Designing a minibinder against Escherichia coli YdiL

The starting design is a 91-residue minibinder that lays its first strand alongside a strand of YdiL, an uncharacterized Escherichia coli protein. All structures and binding effects described here are computed predictions, not laboratory measurements.

Target: MNAYELQALRHIFAMTIDECATWIAQTGDSESWRQWENGKCAIPDRVVEQLLAMRQQRKKHLHAIIEKINNRIGNNTMRFFPDLTAFQRVYPDGNFIDWKIYQSVAAELYAHDLERLC

Starting design: PRKLTQAEMLELFAEILEAWDEVEVNTEHFPPLVPGEDDPNYEARVIVTMRSADGEEEELEVSFSSEEELDEFQRKLGEIYAAYLERKRAQ

Predicted starting complex, target first:
């Protein structure tokens, strides 16, 4: 994973650098994260592994939903959950990372005209 | 929206397609947090909107408590729709 791929995944998950430092790197060190995205420091293997796991989980969600949609007549609408509190009311065991993955899936499906959002 | 059971909607859908000028189907769903796992908080709705040429509109709603229920309903609904399209093509 290079600096461009790191930054791309952060945008895909709609996370700030501060949020990534807190929830992915689990250090709260936003300056280190900036240096990884600038290519000035190597990305730690544990951070790469976490991001690849998130990307794989996102891909599994997308494929499962697209398969369901392809077997339905009419249109589809998916909940977006504009904040973590709204998400956790439906998924009490869902954490911040689960929420960002879920939102990114909904956003991509909307961007491809496969889901409306509610 | 008027609420129906899954069975009631399946019994009526072919007649709805024949009787109304426009029929729209929309599925509102909460995909499971972990794909393929049971989710006790799962919910989904199918909303059927019917419109007449003179602008009358009616909405019917069916609710689901599992992805399996929704999948089976959608399969049956799709069969009814496919049969309707085949009848119209043959006319």
């Amino acid at each position: 994973m290079n600096a461009y791929e790191l930054q791309a995944l952060r945008h895909i998950f709609a996370m700030t650098i501060d949020e990534c430092a807190t929830w992915i790197a689990q250090t709260g060190d936003s300056e280190s994260w900036r240096q990884w995205e600038n290519g000035k420091c190597a990305i730690p293997d544990r951070v790469v592994e976490q991001l690849l796991a998130m990307r794989q989980q996102r891909k599994k969600h997308l494929h499962a939903i697209i398969e369901k949609i392809n077997n339905r007549i009419g249109n589809n609408t998916m909940r977006f959950f504009p904040d973590l509190t709204a998400f956790q009311r439906v998924y009490p065991d869902g954490n911040f990372i689960d929420w960002k993955i879920y939102q990114s899936v909904a956003a991509e499906l909307y961007a491809h005209d496969l889901e409306r959002l509610c | 929206p008027r609420k129906l059971t899954q069975a009631e909607m399946l019994e009526l859908f072919a007649e709805i397609l024949e009787a109304w000028d426009e029929v729209e189907v929309n599925t509102e769903h909460f995909p499971p947090l972990v794909p393929g796992e049971d989710d006790p908080n799962y919910e989904a709705r199918v909303i059927v909107t019917m419109r007449s040429a003179d602008g009358e509109e009616e909405e019917l709603e069916v609710s689901f408590s599992s992805e399996e229920e929704l999948d089976e309903f959608q399969r049956k609904l799709g069969e009814i729709y496919a049969a309707y399209l085949e009848r119209k093509r043959a006319q």

Binder V25, T27 and H29 make backbone hydrogen bonds with target N75 and T77. In the following loop, binder P31 nestles against target I65, M78 and Y102, while the binder's helices cover target I73. Each variant is made from the working design, the best so far.

What happens with E67Q and L70Q in the second helix, where E67 rests against target K68 and L70 grazes target R72? The prediction is essentially unchanged, and neither change stays. The glutamines only brush those same residues, suggesting that these positions contribute little.

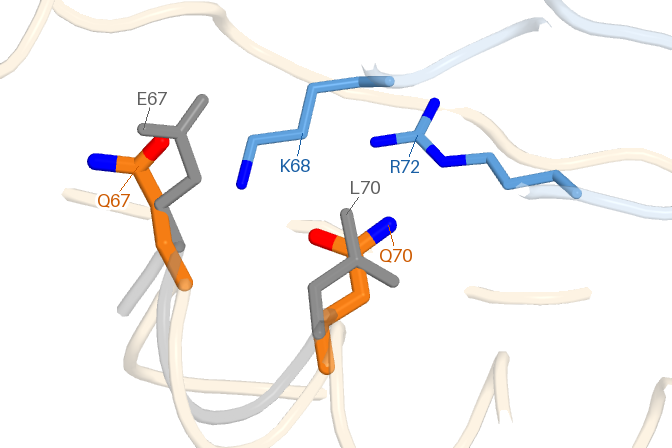
E67Q and L70Q near target K68 and R72, with old side chains gray, new ones orange and target residues blue. Dashes in these pictures mark polar contacts in a single prediction; some don't hold up in repeat predictions, and the text doesn't count them.

In the first strand, V25 touches target I73 and F30 lies against target R79. How do V25Y and F30S fare? The variant comes out behind in the prediction. Y25 adds contact with target G74, but S30 scarcely reaches its neighbors. Serine may be too small, though the tyrosine could also be responsible.

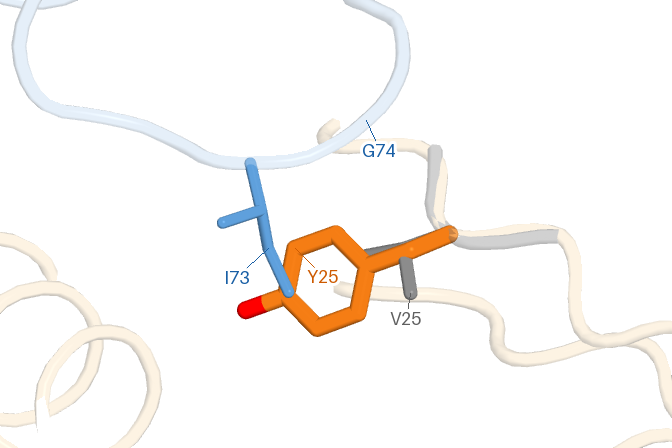
V25Y beside target I73 and G74.

What if F30N replaces that ring on target R79, while N26D changes a hydrogen-bond partner of target T77? The pair is predicted to improve binding and is carried forward. D26 keeps its bond and touches target N75. N30 still meets target R79 and bonds to target Y91, so a short amide may suit this partly polar patch, although the changes are not tested separately.

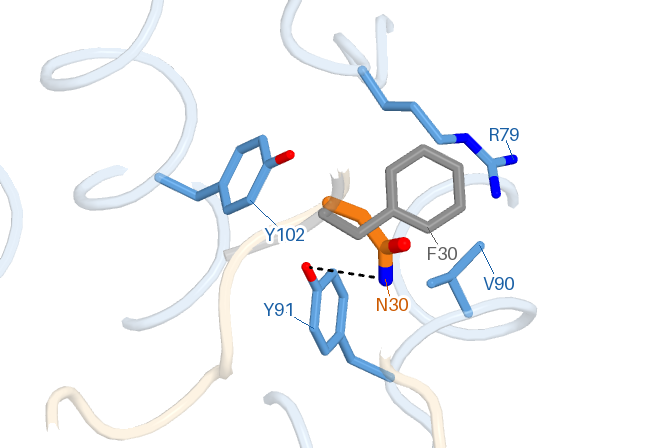
F30N among target R79, V90, Y91 and Y102.

D26 now contacts target N75 and T77, and binder Y81, in the second helix, covers target I73. What do D26Q and Y81M do? The variant is inferior by the score. M81 retains the helix contact, but Q26 loses the bond to target T77, perhaps because it is too long.

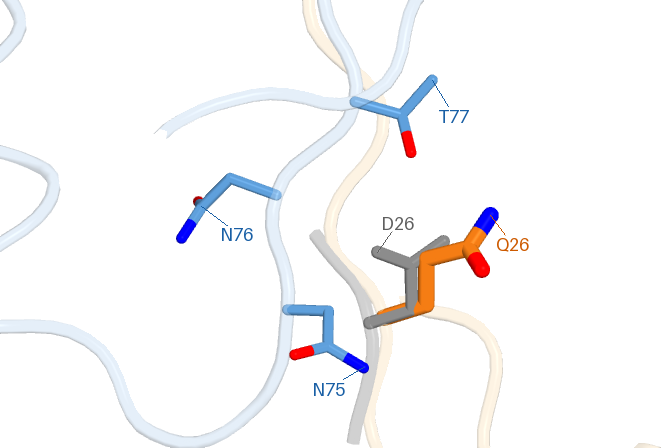
D26Q beside target N75, N76 and T77.

How about H29Y, where the strand's histidine touches target I65 and hydrogen-bonds to target E115? It comes out ahead in the prediction and joins the working design. Tyrosine preserves that bond and the backbone pairing, and lies against target T77 and M78. It may fit more comfortably, but these contacts do not establish why.

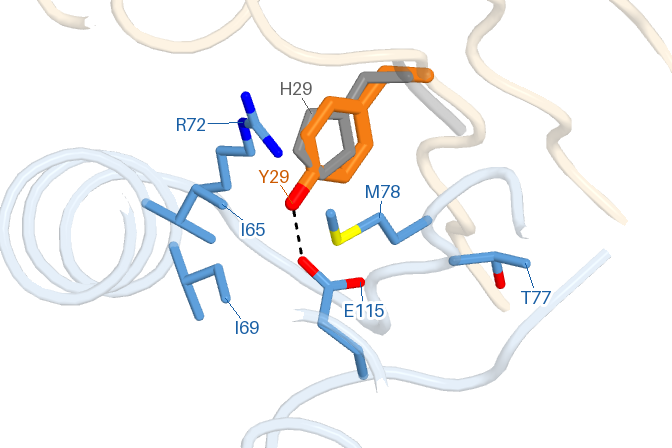
H29Y amid target I65, T77, M78 and E115.

What follows when Y29Q takes that ring away from target T77, M78 and E115? The score is about level, and Y29 stays. Glutamine keeps only the backbone bonds to target T77 and R79, suggesting that strand pairing matters more here than the ring's contacts.

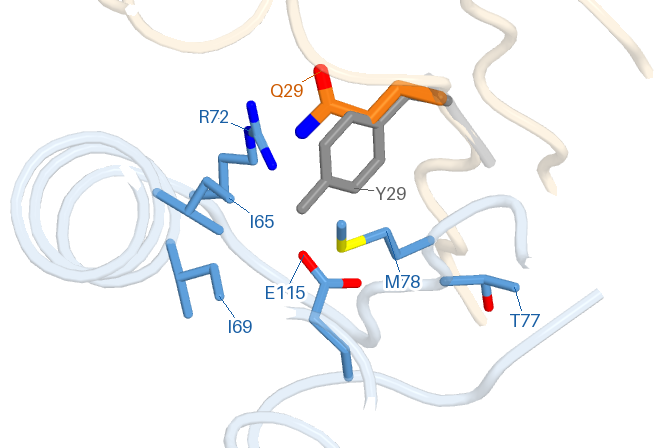
Y29Q near target T77, M78 and E115.

In the loop, P31 sits against target I65, M78 and Y102. What does P31V bring? It is predicted to impair binding. Valine touches the same residues and even adds a backbone bond to target Y102, but the second helix loses packing against target K68. Proline's rigidity may help position the binder.

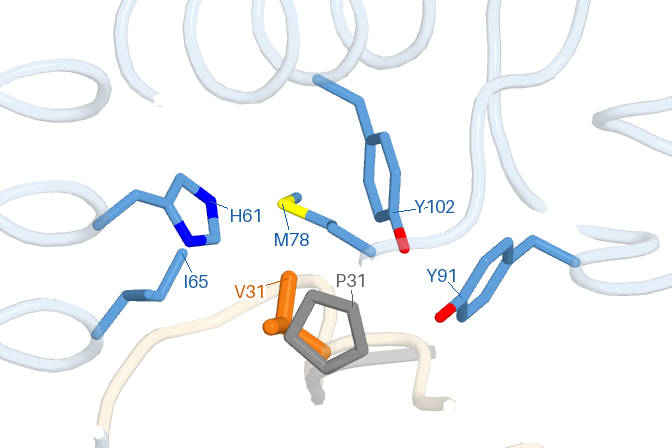
P31V among target I65, M78, Y91 and Y102.

And P31M at that same patch, together with P35L, where the loop rests on target K60 and H61? The prediction hardly moves, so both prolines remain. M31 extends to target H61 and V105, and L35 to target A64. Extra hydrophobic contact may offset a loss of rigidity.

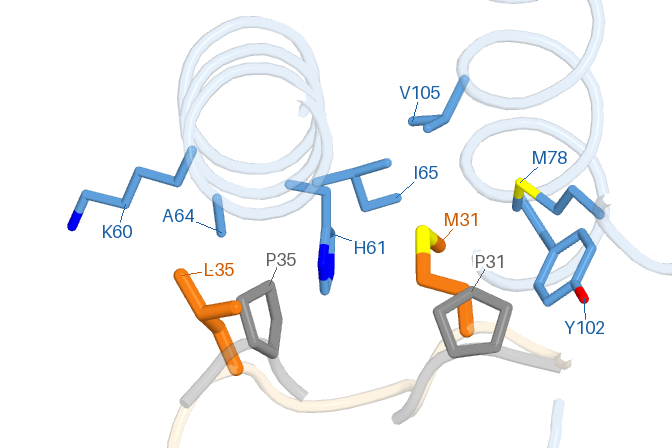
P31M and P35L with target K60, H61, A64, I65, M78, Y102 and V105.

Y29 lies on target T77, M78 and E115, while binder D71, in the second helix, forms a salt bridge with target K68. Where do Y29M and D71Y leave things? Far behind in the prediction. M29 touches target I65 but loses its backbone bond to target R79, and Y71 trades the bridge for contact with target N71. Either loss could matter.

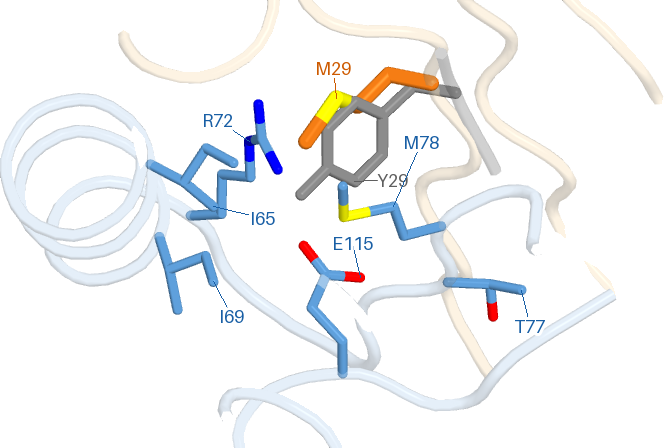
Y29M near target I65, T77, M78 and E115.

On the second strand, E43 grazes target R79 and R45 has no lasting target contact. What comes of E43D and R45H? The variant is slightly superior by the score, and both changes are kept. D43 forms a salt bridge and a backbone hydrogen bond with target R79, which H45 just brushes. Removing a nearby positive charge may help that arginine settle.

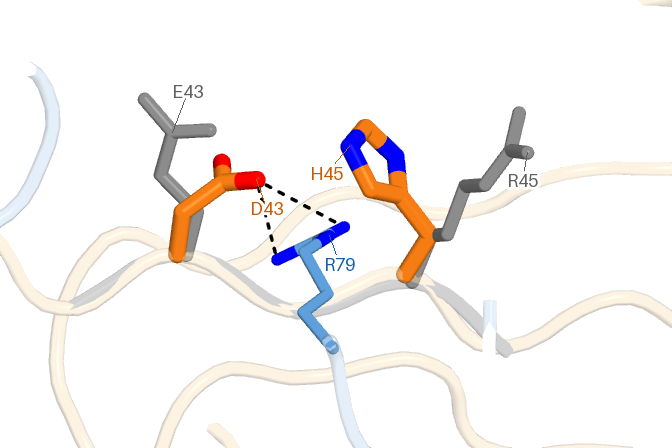
E43D and R45H beside target R79.

Does A82R matter, at a second-helix position with no stable target contact? The prediction is about the same, and alanine stays. Arginine finds no steady partner either, probably because the target is too distant.

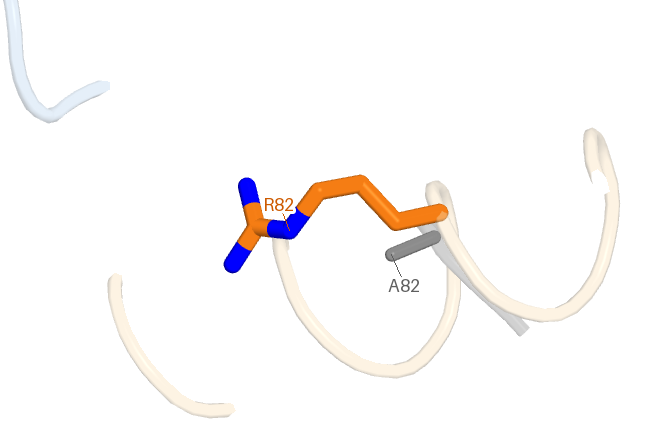
A82R, with no target residue close enough to draw.

V25 leans on target I73, and N30 bonds to target R79 and Y91. How does the first strand take V25D and N30L? They are predicted to impair binding severely. L30 touches target R79, F81 and V90 but cannot make the amide's bonds. D25 puts a charge against hydrophobic target I73, which loses contact with binder F13. Both changes plausibly contribute.

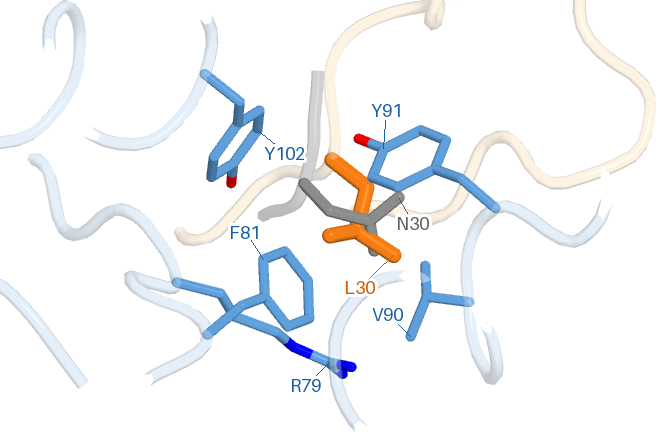
N30L among target R79, F81, V90 and Y91.

What about T27W and P35Y, replacing a strand contact with target R72 and a loop contact with target K60 and H61? This variant comes out behind in the prediction. W27 turns to target I73, which again loses binder F13, and Y35 adds target A64. The large rings may crowd the existing fit.

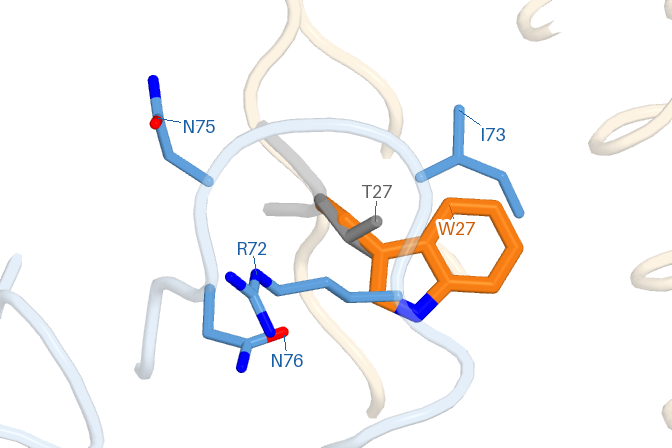
T27W beside target R72, I73, N75 and N76.

P31 occupies the patch around target M78, while L33 touches target Y91 and bonds through its backbone to target H61. How does the loop respond to P31L and L33F? The result is inferior by the score. L31 reaches target V105, and F33 reaches target G94 and D98 but loses that backbone bond. Added bulk may unseat the loop.

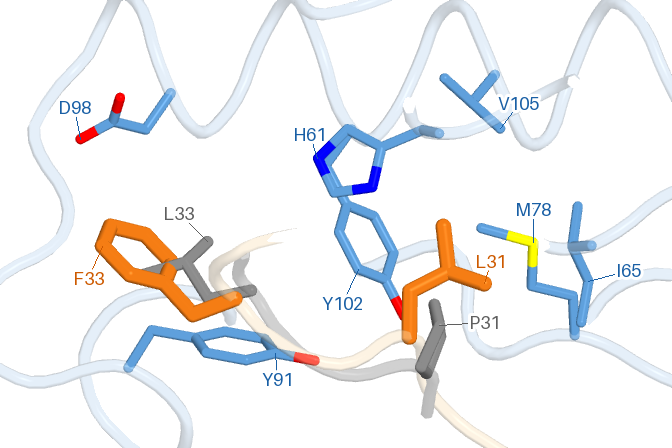
P31L and L33F with target H61, M78, Y91, D98 and V105.

What if D43E restores glutamate where aspartate bridges to target R79? The prediction holds level, and D43 stays. Glutamate keeps the salt bridge without the backbone bond. Either acid seems to serve, hinting that R45H contributed to the earlier slight gain.

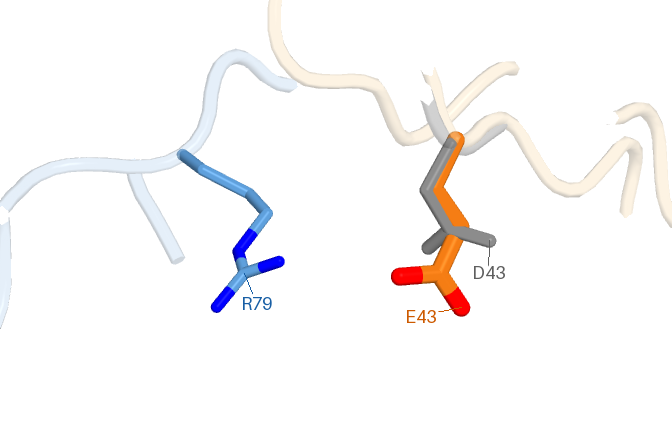
D43E beside target R79.

E28, in the first strand, rests on target T77. What is the effect of E28W? It is predicted to impair binding. Tryptophan spreads onto target R79 and C118, while binder N30 loses its bonds to target R79 and Y91. The new contact may come at the expense of a more useful polar network.

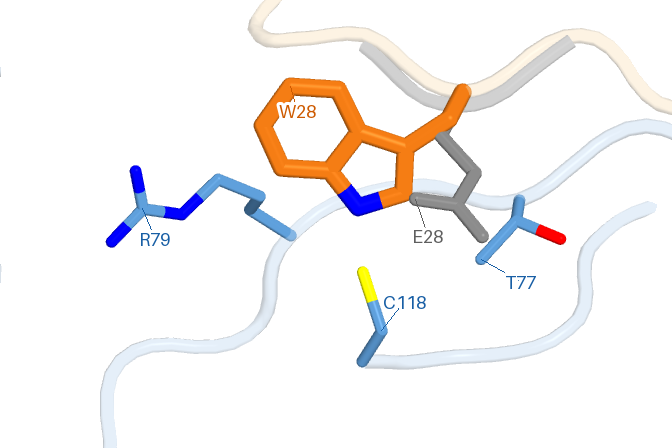
E28W with target T77, R79 and C118.

How does Y29F do, removing the hydroxyl from a residue that bonds to target E115? It roughly ties by the score, and tyrosine is retained. F29 loses that bond, touches target I65, T77 and M78, and keeps the backbone pairing, so the hydroxyl appears dispensable.

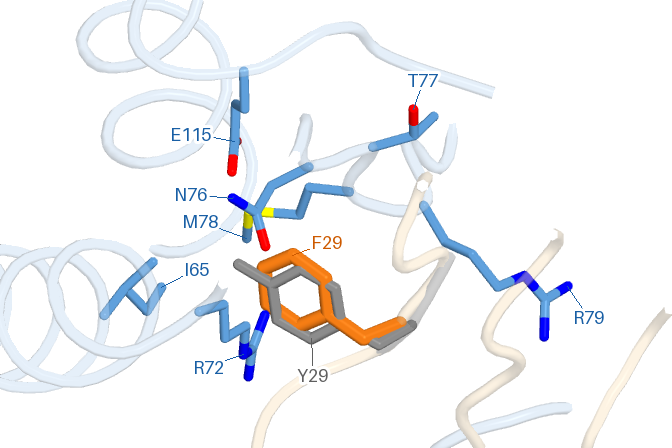
Y29F amid target I65, T77, M78 and E115.

With P31 on target I65, M78 and Y102, and binder P32 skimming target H61, what do P31M and P32Q produce? The variant falls far behind in the prediction. The binder shifts position, with M31 against target A64, I65 and K68, and Q32 against target Y91. Since P31M is tolerated alongside P35L, losing these adjacent prolines together may be what unsettles the loop.

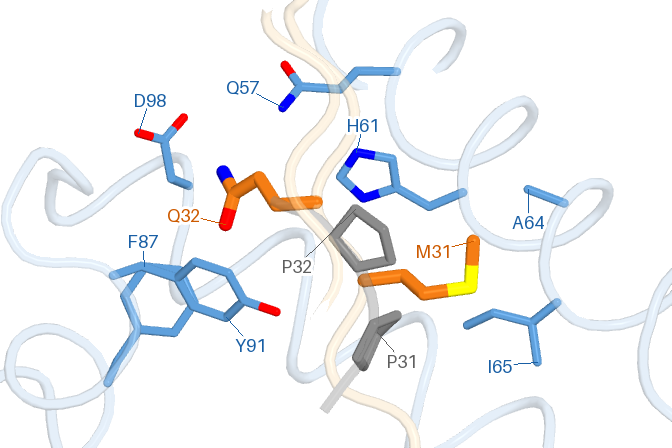
P31M and P32Q near target H61, A64, I65 and Y91.

N30 bonds to target R79 and Y91, and P35 rests on target K60 and H61. What of N30Q and P35E? The pair is inferior by the score. Q30 keeps only the bond to target R79, E35 merely grazes target A64, and binder L33 loses its bond to target H61. A longer amide, a looser loop or both may be to blame.

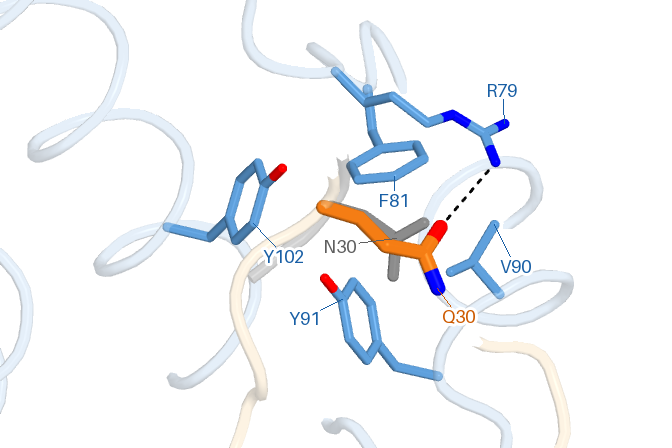
N30Q among target R79, F81, V90 and Y91.

The best design overall carries N26D, H29Y, F30N, E43D and R45H. It comes out far ahead of the start in the prediction, with a confidently modelled interface.

Final design: PRKLTQAEMLELFAEILEAWDEVEVDTEYNPPLVPGEDDPNYDAHVIVTMRSADGEEEELEVSFSSEEELDEFQRKLGEIYAAYLERKRAQ

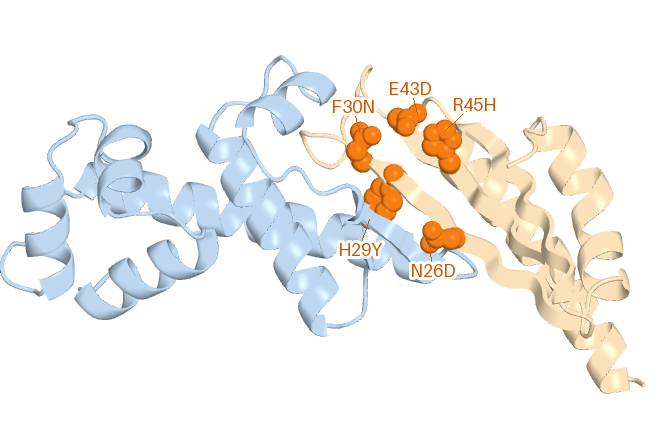
The final complex, with the target pale blue, the binder pale orange and side chains that differ from the start as orange spheres.

What, then, does this target want? The predictions favor a binder strand paired through positions 25, 27 and 29 with target N75, T77 and R79. Tyrosine, phenylalanine and glutamine serve similarly at 29. They favor short polar side chains at binder 26 and 30, bonding to target T77, R79 and Y91, and either acid at binder 43, with histidine at 45. The favored designs also keep binder F13, V25, L77 and Y81 around hydrophobic target I73, binder D71 opposite target K68, and a proline-rich loop seating P31 and L33.

The predictions discourage tryptophan at binder 28 and valine at 31. Less certainly, because these changes come in pairs, they discourage charge at 25, bulk at 27 or 33, replacing N30 or D71, and removing P31 and P32 together. Extra contact tends not to improve predicted binding when it costs the hydrogen bonds already in place.